Nanobody designs against an IrrE N-terminal-like domain protein

A loop phenylalanine, flanked by acidic residues, marks this site on the IrrE N-terminal-like domain-containing protein from Polaromonas naphthalenivorans. All structures and binding effects described here were predicted by computation, not measured.

Target sequence: MPLTRRQPGSGPELSRRIAMSTQQVFNFLALAGLPVCWVDGASGFVPGVRILNGVLAIDPRKALASDVLHEAGHLCVVPGRFRHLMGEDVDAGVQAMLAQCRHLDPDDPLMVQVMQSGECEATAWSWAAGMHLGLDPQIIIENASFEGTGAQLRLALKMGHHFGVHGPTSGPVFPHLRRWLQTH

Starting nanobody: QVQLVESGGGLVQAGGSLRLSCAVSGRTVSTFTMGWFRQAPGKEREFVAGIRANSIRTYVADSAKGRFTISRDNAKNSVYLQMDSLKPEDTALYYCAAAEPSREIRGGDPESYDYWGQGTQVTVSS

This is the structural model for those sequences.
């Protein structure tokens, strides 16, 4: 049976809307030097987005801009030399990077960056990037996200804090992340 | 040895709320990516909500966004699905599922999950 004109999520205006904001995010990430590619049917924990060997695969029809930004955060906060170790199991990726760094001084800049590559840093990065791109804050972090604490998280990020998890409370500062994005 | 036991299902009126629980034994719940799935009579099993292993990252399917919230309580080794603004089309057998952290999760694909509960029935009447 061929596709019908009534398939969910494939209407002209809905498809154009998703493609426009997702295209905007894709272009931003590509210009920043993140390995990104369009892949029909790409999917991971988040529908339409998959991390594979440090590359962000994005389904142009399913991926939401917010999901692309968040998964991109996990790739953007880690050192580029280790990015290829990142996959769908983000914690395993960071652990593999730590194993590469086990001989470094705890205050070595590389060790510090790997130690600060958790969910809080990825979320703060995605917030900073989304605000830079002018996305609706509720699109960047939805209310239902993060065990239903999305609204509280947006408030904390607006006040310069990352609430709730293994937060580096001294973590990503918006100007610092913007400078990284501008040089990579 | 890993077991998942769902509870909290029942009969509820449209517009009502219900909280499902999934008790995990044999392993620490936070080490799994946990998901809720549902299956209505005559339909395929569909993803409802998930929470990533060792993370607070959650995802809720479009059909449940704004109405359902997944959460985890490590002290009780459990995962919950809070269901608000229930509709008759939410009527289904609800399953809890767990995937090893090394699993490549293909979002919404039941074959990505290694362990399953027996399910708890949710019936929403008008």
């Amino acid at each position: 049976m061929p596709l019908t004109r009534r398939q969910p999520g494939s209407g002209p205006e809905l498809s154009r809307r998703i493609a426009m904001s997702t295209q905007q995010v894709f272009n931003f990430l590509a210009l920043a030097g993140l390995p990104v590619c369009w892949v029909d049917g790409a999917s991971g924990f988040v529908p339409g987005v998959r991390i594979l060997n440090g590359v962000l695969a994005i389904d142009p029809r399913k991926a939401l801009a917010s999901d692309v930004l968040h998964e991109a955060g996990h790739l953007c906060v880690v050192p580029g030399r280790f990015r290829h170790l990142m996959g769908e199991d983000v914690d395993a990726g960071v652990q593999a990077m730590l194993a590469q760094c086990r001989h470094l001084d705890p205050d070595d800049p590389l060790m510090v960056q790997v130690m600060q590559s958790g969910e809080c840093e990825a979320t703060a990065w995605s917030w900073a990037a989304g605000m830079h791109l002018g996305l609706d804050p509720q699109i960047i972090i939805e209310n239902a996200s993060f065990e239903g604490t999305g609204a509280q998280l947006r408030l904390a990020l607006k006040m310069g804090h990352h609430f709730g998890v293994h937060g580096p409370t001294s973590g990503p500062v918006f100007p610092h992340l913007r400078r990284w994005l501008q040089t990579h | 040895q890993v077991q998942l036991v769902e509870s909290g299902g029942g009969l509820v009126q449209a517009g009502g709320s219900l909280r499902l629980s999934c008790a995990v034994s044999g392993r620490t719940v936070s080490t799994f990516t946990m998901g809720w799935f549902r299956q209505a009579p005559g339909k395929e099993r569909e993803f409802v909500a998930g929470i990533r292993a060792n993370s607070i990252r959650t995802y809720v399917a479009d059909s449940a966004k704004g109405r359902f919230t997944i959460s985890r309580d490590n002290a009780k080794n459990s995962v919950y699905l809070q269901m608000d603004s229930l509709k008759p089309e939410d009527t289904a057998l609800y399953y809890c599922a767990a995937a090893e952290p090394s699993r490549e999760i293909r979002g919404g694909d039941p074959e990505s999950y290694d362990y399953w509960g027996q399910g708890t029935q949710v019936t929403v009447s008008s």

Numbering is sequential along each chain, with no antibody scheme. At the start, the binder's Thr33, Arg52, Arg57, Tyr59 and Ile105 surrounded that phenylalanine, target Phe45. Each design was made from the best one so far, the working design, and compared with it.

The Arg57Met/Arg106Tyr variant, altered in CDR2 and CDR3, was predicted to underperform the starting design. Arg57 had lain against target Phe45, His70 and Glu119 and formed salt bridges with Asp67 and Glu71, which methionine cannot make. Arg106 had sat near the like-charged target Arg50. The variant could not be placed reliably, and neither swap could be blamed alone.

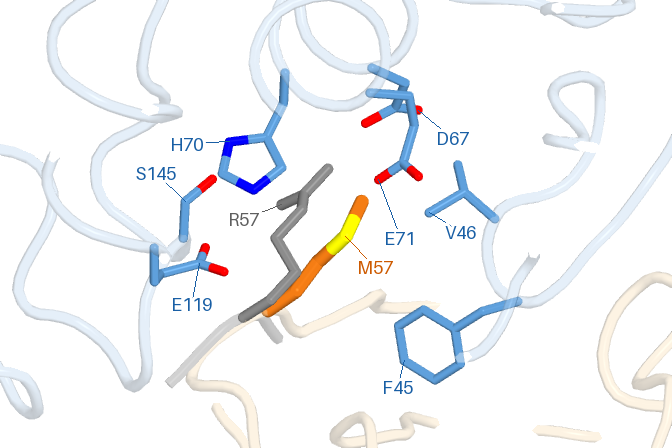
Arg57Met near target Phe45, Asp67, His70 and Glu71, with the old side chain gray, the new one orange and target residues blue. Dashes in these pictures mark polar contacts in a single prediction; some don't hold up in repeat predictions, and the text doesn't count them.

Our model estimated that Ile105Tyr, in CDR3, boosted binding. Isoleucine had touched target Phe45 and shared a backbone hydrogen bond with it. Tyrosine covered both Gly44 and Phe45, and its backbone bonded to target Arg50. Elsewhere, binder Arg52 gained a salt bridge to target Glu88, binder Arg72 a backbone hydrogen bond to Glu147, and binder Pro101 a contact with Asp89. A flat ring may have seated the loop better. This became the working design.

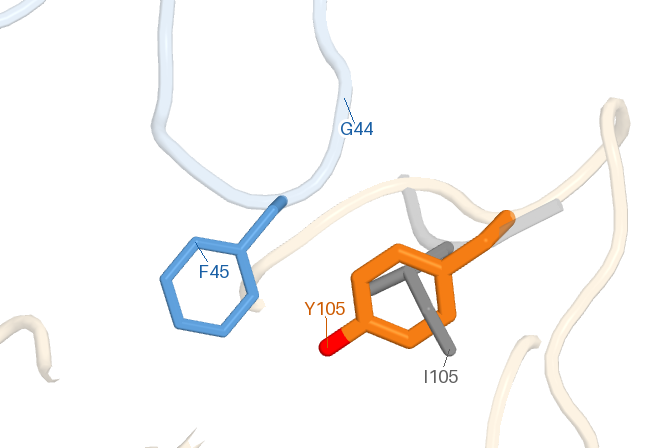
Ile105Tyr beside target Gly44 and Phe45.

Ile51Val, in CDR2, kept predicted binding steady. Isoleucine had rested on target Glu147, whereas the shorter valine only grazed it and Phe45, suggesting that this contact mattered little. Ile51 stayed.

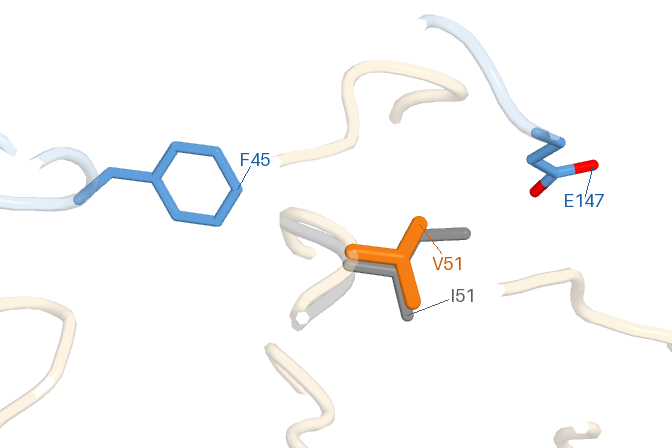
Ile51Val with target Phe45 and Glu147.

The next swap was Tyr105Phe, with essentially no change in predicted binding. Phenylalanine still lay on target Phe45 but lost the Gly44 contact and the backbone bond to Arg50. The ring, more than the hydroxyl, therefore seemed to be the advantage over isoleucine. Tyr105 was retained.

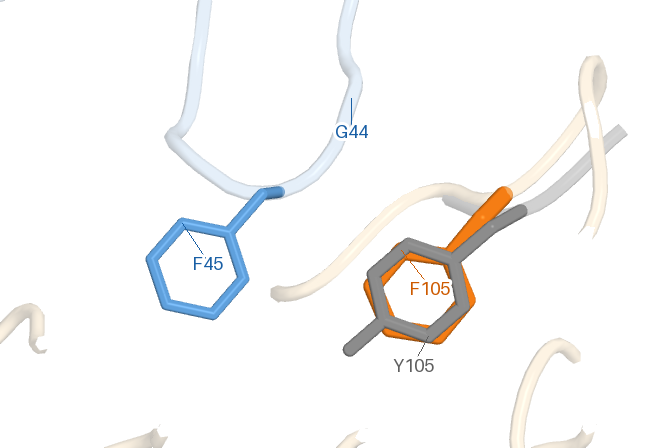
Tyr105Phe beside target Gly44 and Phe45.

With Thr58Arg, in CDR2, modelled binding fell far short of the working design's. Threonine had hydrogen-bonded to the backbone of target Phe146 and Glu147, and the variant had no dependable bound structure. A long arginine probably could not fit where a small hydroxyl met the main chain, even with a glutamate nearby.

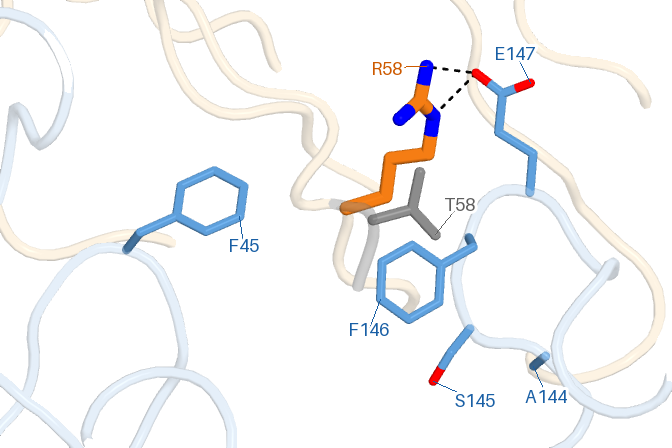
Thr58Arg at the target loop from Ala144 to Glu147.

The model estimated that Tyr59Asp, also in CDR2, sharply diminished binding. Tyrosine had covered target Phe45, Val46 and Pro47, and no convincing complex emerged without it. Aspartate would offer that nonpolar patch little surface and bring negative charge toward target Asp67, a likely double penalty.

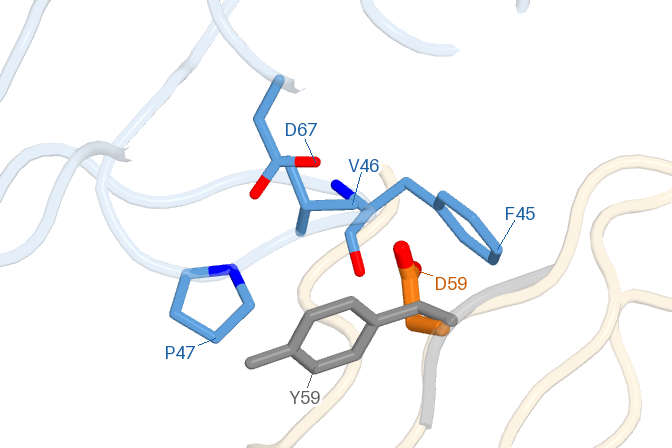
Tyr59Asp laid onto the earlier design's pose, with target Phe45, Val46, Pro47 and Asp67.

Ile56Lys, in CDR2, raised predicted binding. Isoleucine had nestled against target Phe146 and Phe163, while lysine only brushed Phe146 and Glu147. The contacts did not explain the gain, though a polar tip may suit these acidic surroundings. Lys56 joined Tyr105 in the working design.

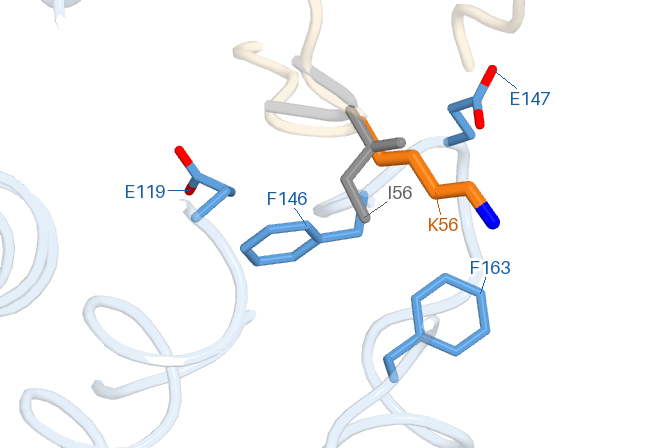
Ile56Lys among target Glu119, Phe146, Glu147 and Phe163.

Thr58His/Gly107Trp changed CDR2 and CDR3 together, and the predicted outcome was a steep decline. Thr58 had by now been bonding to the backbone of target Ala144, Phe146 and Glu147, and Gly107 had paired backbone to backbone with target Gly44. The variant's position was uncertain. Either ring could have crowded a close approach to the main chain, and their effects could not be separated.

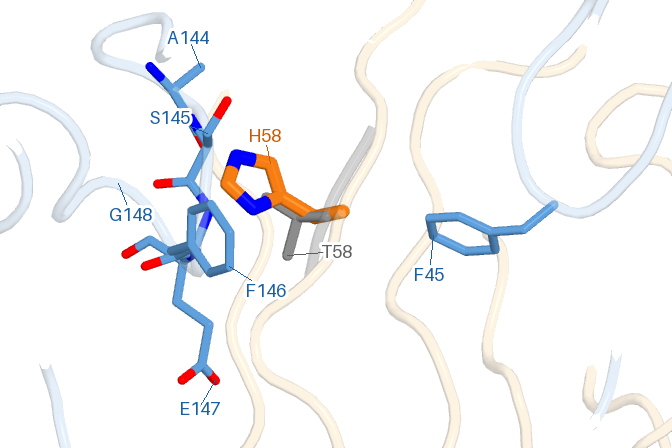
Thr58His laid onto the earlier design's pose, beside target Ala144 to Gly148.

The Ser55Asp variant, altered in CDR2, was predicted to bind far less well than the working design. Serine had lightly touched target Glu119, and aspartate put a like charge beside it. Binder Arg52 also lost its salt bridge to target Glu88, and binder Arg57 its contact with Phe146. Repulsion plausibly unsettled the surrounding loop.

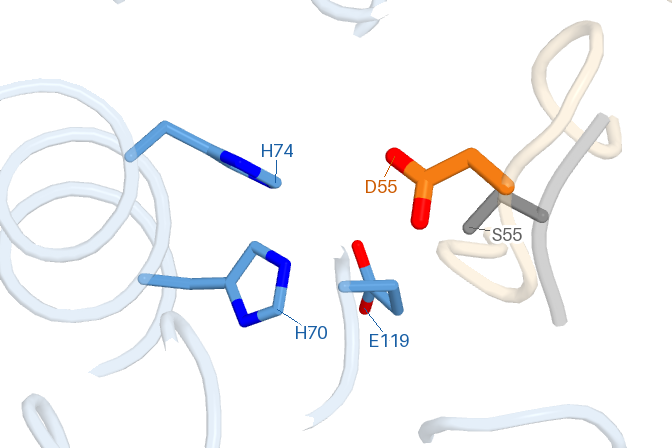
Ser55Asp near target His70, His74 and Glu119.

By the model's estimate, Thr58Ser/Arg106Ser did not appreciably change binding. Ser58 kept the hydrogen bonds to the backbone of target Ala144, Phe146 and Glu147, though not threonine's packing. Arg106 had bonded to the backbone of target Gly41 and leaned on Ser43, close to Arg50. Ser106 instead hydrogen-bonded to Ser43 and removed the charge conflict. Both serines appeared tolerable, although opposing effects could have cancelled, and neither was kept.

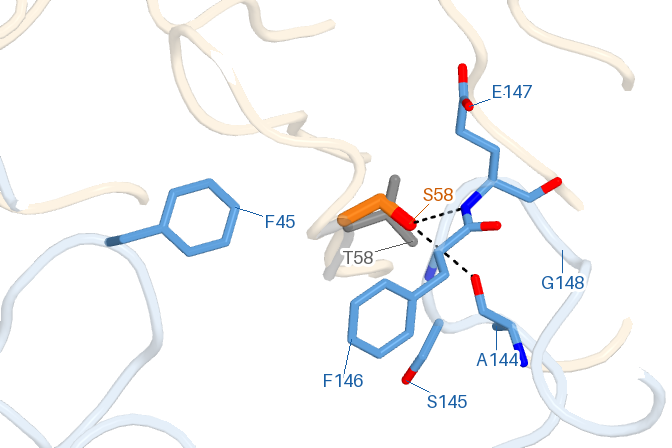
Thr58Ser with target Ala144, Phe146 and Glu147.

Lys56Tyr held predicted binding about level. Tyrosine lay against target Glu119 and Phe146, making fuller contact than lysine, while binder Arg106 came away from target Ser43. Positive charge was apparently not required at position 56. Lys56 remained.

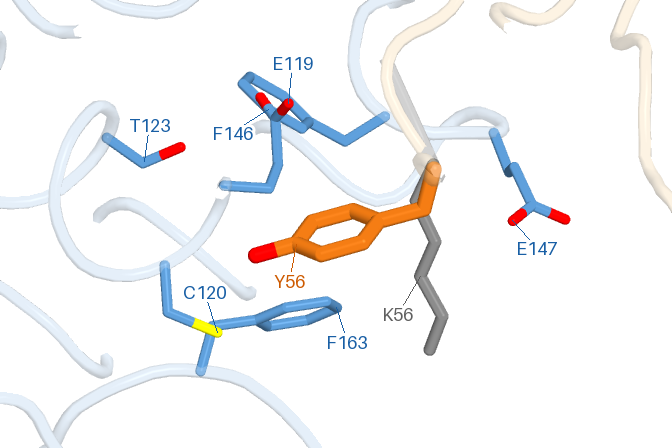
Lys56Tyr among target Glu119, Phe146, Glu147 and Phe163.

Another CDR2 swap, Arg52Phe, brought a large decline in computed binding. Arginine had rested on target Phe45 while forming salt bridges with Glu71 and Glu88, and the variant found no well-defined fit. Phenylalanine could supply packing but no partner for those carboxylates, which probably accounted for the loss.

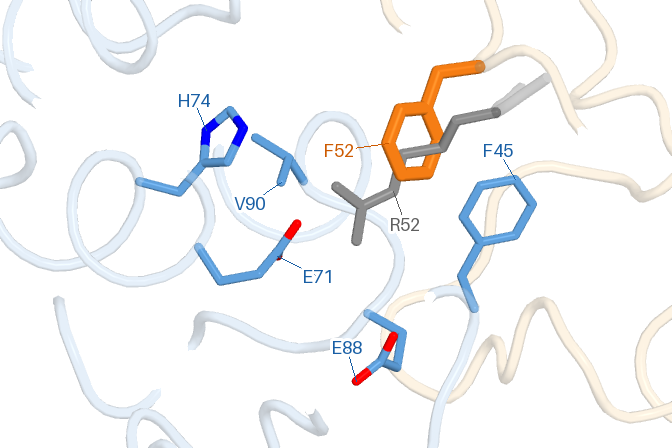
Arg52Phe near target Phe45, Glu71 and Glu88.

Arg106Gly underperformed the working design in predicted binding. Glycine removed the like charge near target Arg50, but it gave up the bond to Gly41 and only skimmed Ser43 and Gly44. Taken with the serine variant, this suggested value in a side chain that hydrogen-bonds to this loop. Glycine may also have loosened CDR3.

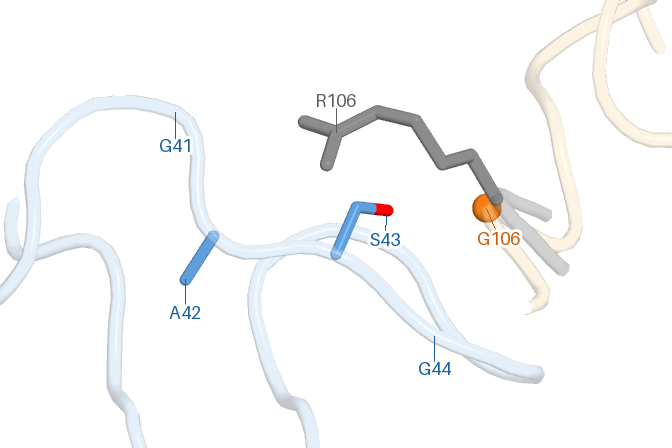
Arg106Gly beside target Gly41 to Gly44.

The model estimated that Thr58Ile diminished binding. Isoleucine still touched target Glu147 but had no hydroxyl for the backbone bonds. Binder Lys56 gained contact with target Val165, and binder Ser71 lost contact with Glu147. Because threonine and isoleucine branch alike, the missing hydroxyl was the likeliest cause, in keeping with the tolerance for serine.

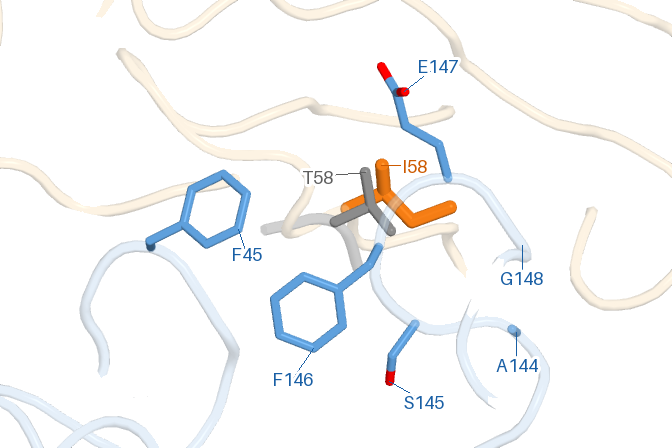
Thr58Ile with target Ala144, Phe146 and Glu147.

Lys56Leu lowered predicted binding. Leucine traded lysine's glancing contacts with target Phe146 and Glu147 for packing on Val165. Leucine and isoleucine had now both trailed lysine, while tyrosine matched it, hinting that a polar end mattered more here than hydrophobic contact.

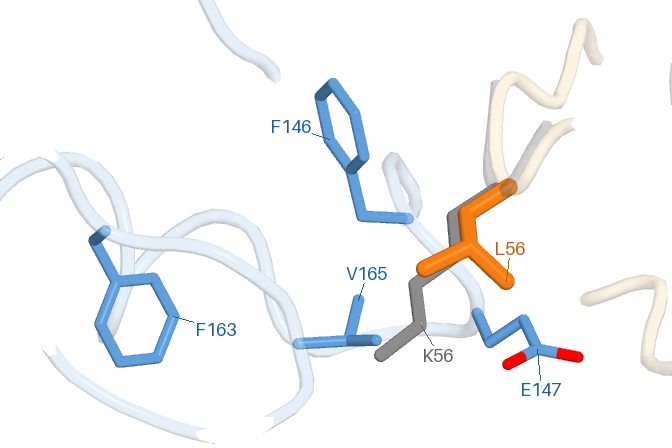
Lys56Leu near target Phe146, Glu147, Phe163 and Val165.

The binder next received Arg57Phe/Gly107Asn, and the predicted outcome was an improvement. Phe57 gave up the salt bridges to target Asp67 and Glu71, kept contact with Phe45, His70 and Phe146, and added Val46. Asn107 preserved the backbone pairing with target Gly44, bonded to the backbone of Phe45, and lay along Phe45, Val46 and Pro47. Binder Arg52 also gained a bond to the backbone of target Glu88. Fuller coverage of the Phe45 loop may have outweighed the lost salt bridges, but neither swap was tried alone. Both entered the working design.

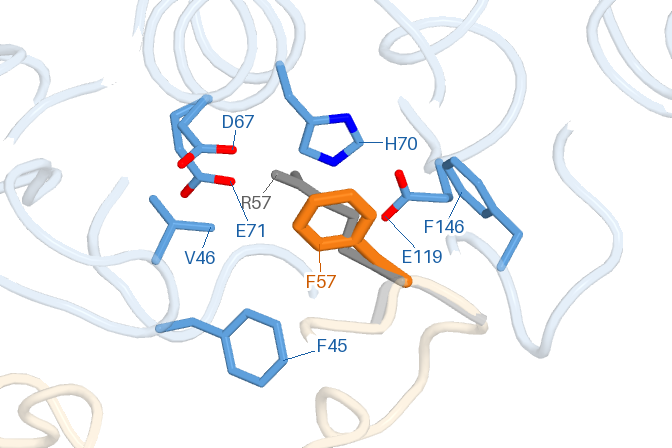
Arg57Phe among target Phe45, Val46, His70 and Phe146.

The Arg103Ser variant, altered in CDR3, was predicted to outperform the working design. Both residues bonded to target Arg50 through their backbone, so the contacts did not explain the difference. Removing a positive charge near that arginine may have helped. Ser103 was kept.

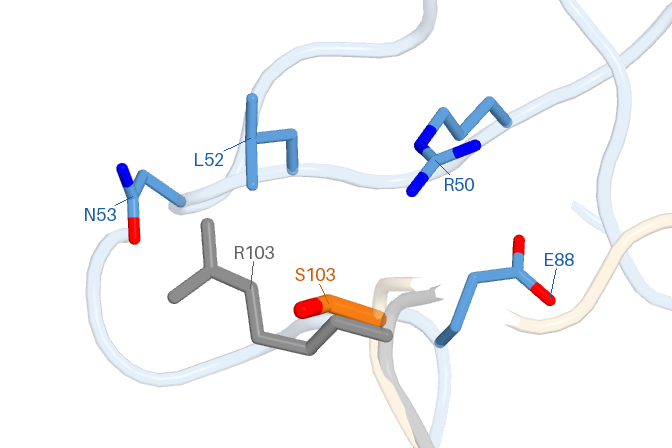
Arg103Ser near target Arg50 and Glu88.

That design was the best overall. It carried Ile56Lys/Arg57Phe/Arg103Ser/Ile105Tyr/Gly107Asn, had a confidently modelled interface, and was predicted to bind far better than the starting nanobody.

Final sequence: QVQLVESGGGLVQAGGSLRLSCAVSGRTVSTFTMGWFRQAPGKEREFVAGIRANSKFTYVADSAKGRFTISRDNAKNSVYLQMDSLKPEDTALYYCAAAEPSSEYRNGDPESYDYWGQGTQVTVSS

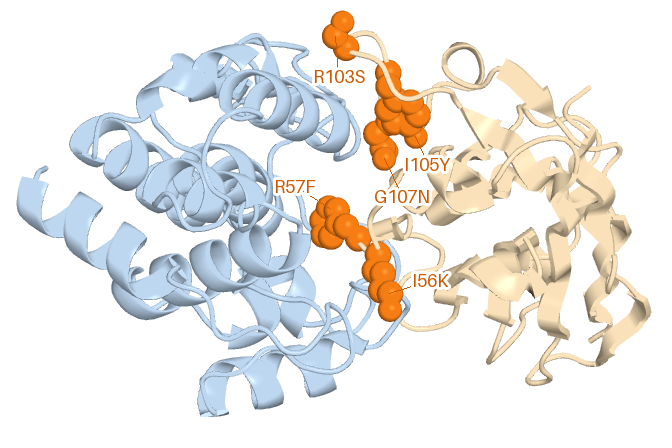
The final complex, with the target pale blue, the binder pale orange and side chains that differ from the start as orange spheres.

The predictions favored a binder that surrounded target Phe45 and its loop, with tyrosine at binder position 59, an aromatic ring at 105, and Phe57 together with Asn107. Two polar anchors appeared to support that packing: binder Arg52 against target Glu71 and Glu88, and a small hydroxyl residue at binder 58 against the backbone of target Ala144, Phe146 and Glu147. Elsewhere on the binder, they favored lysine or tyrosine at 56, serine over arginine at 103, and a hydrogen-bonding residue such as arginine or serine at 106. They disfavored aspartate at 55 or 59, phenylalanine at 52, a bulky or nonpolar side chain at 58, leucine or isoleucine at 56, and glycine at 106.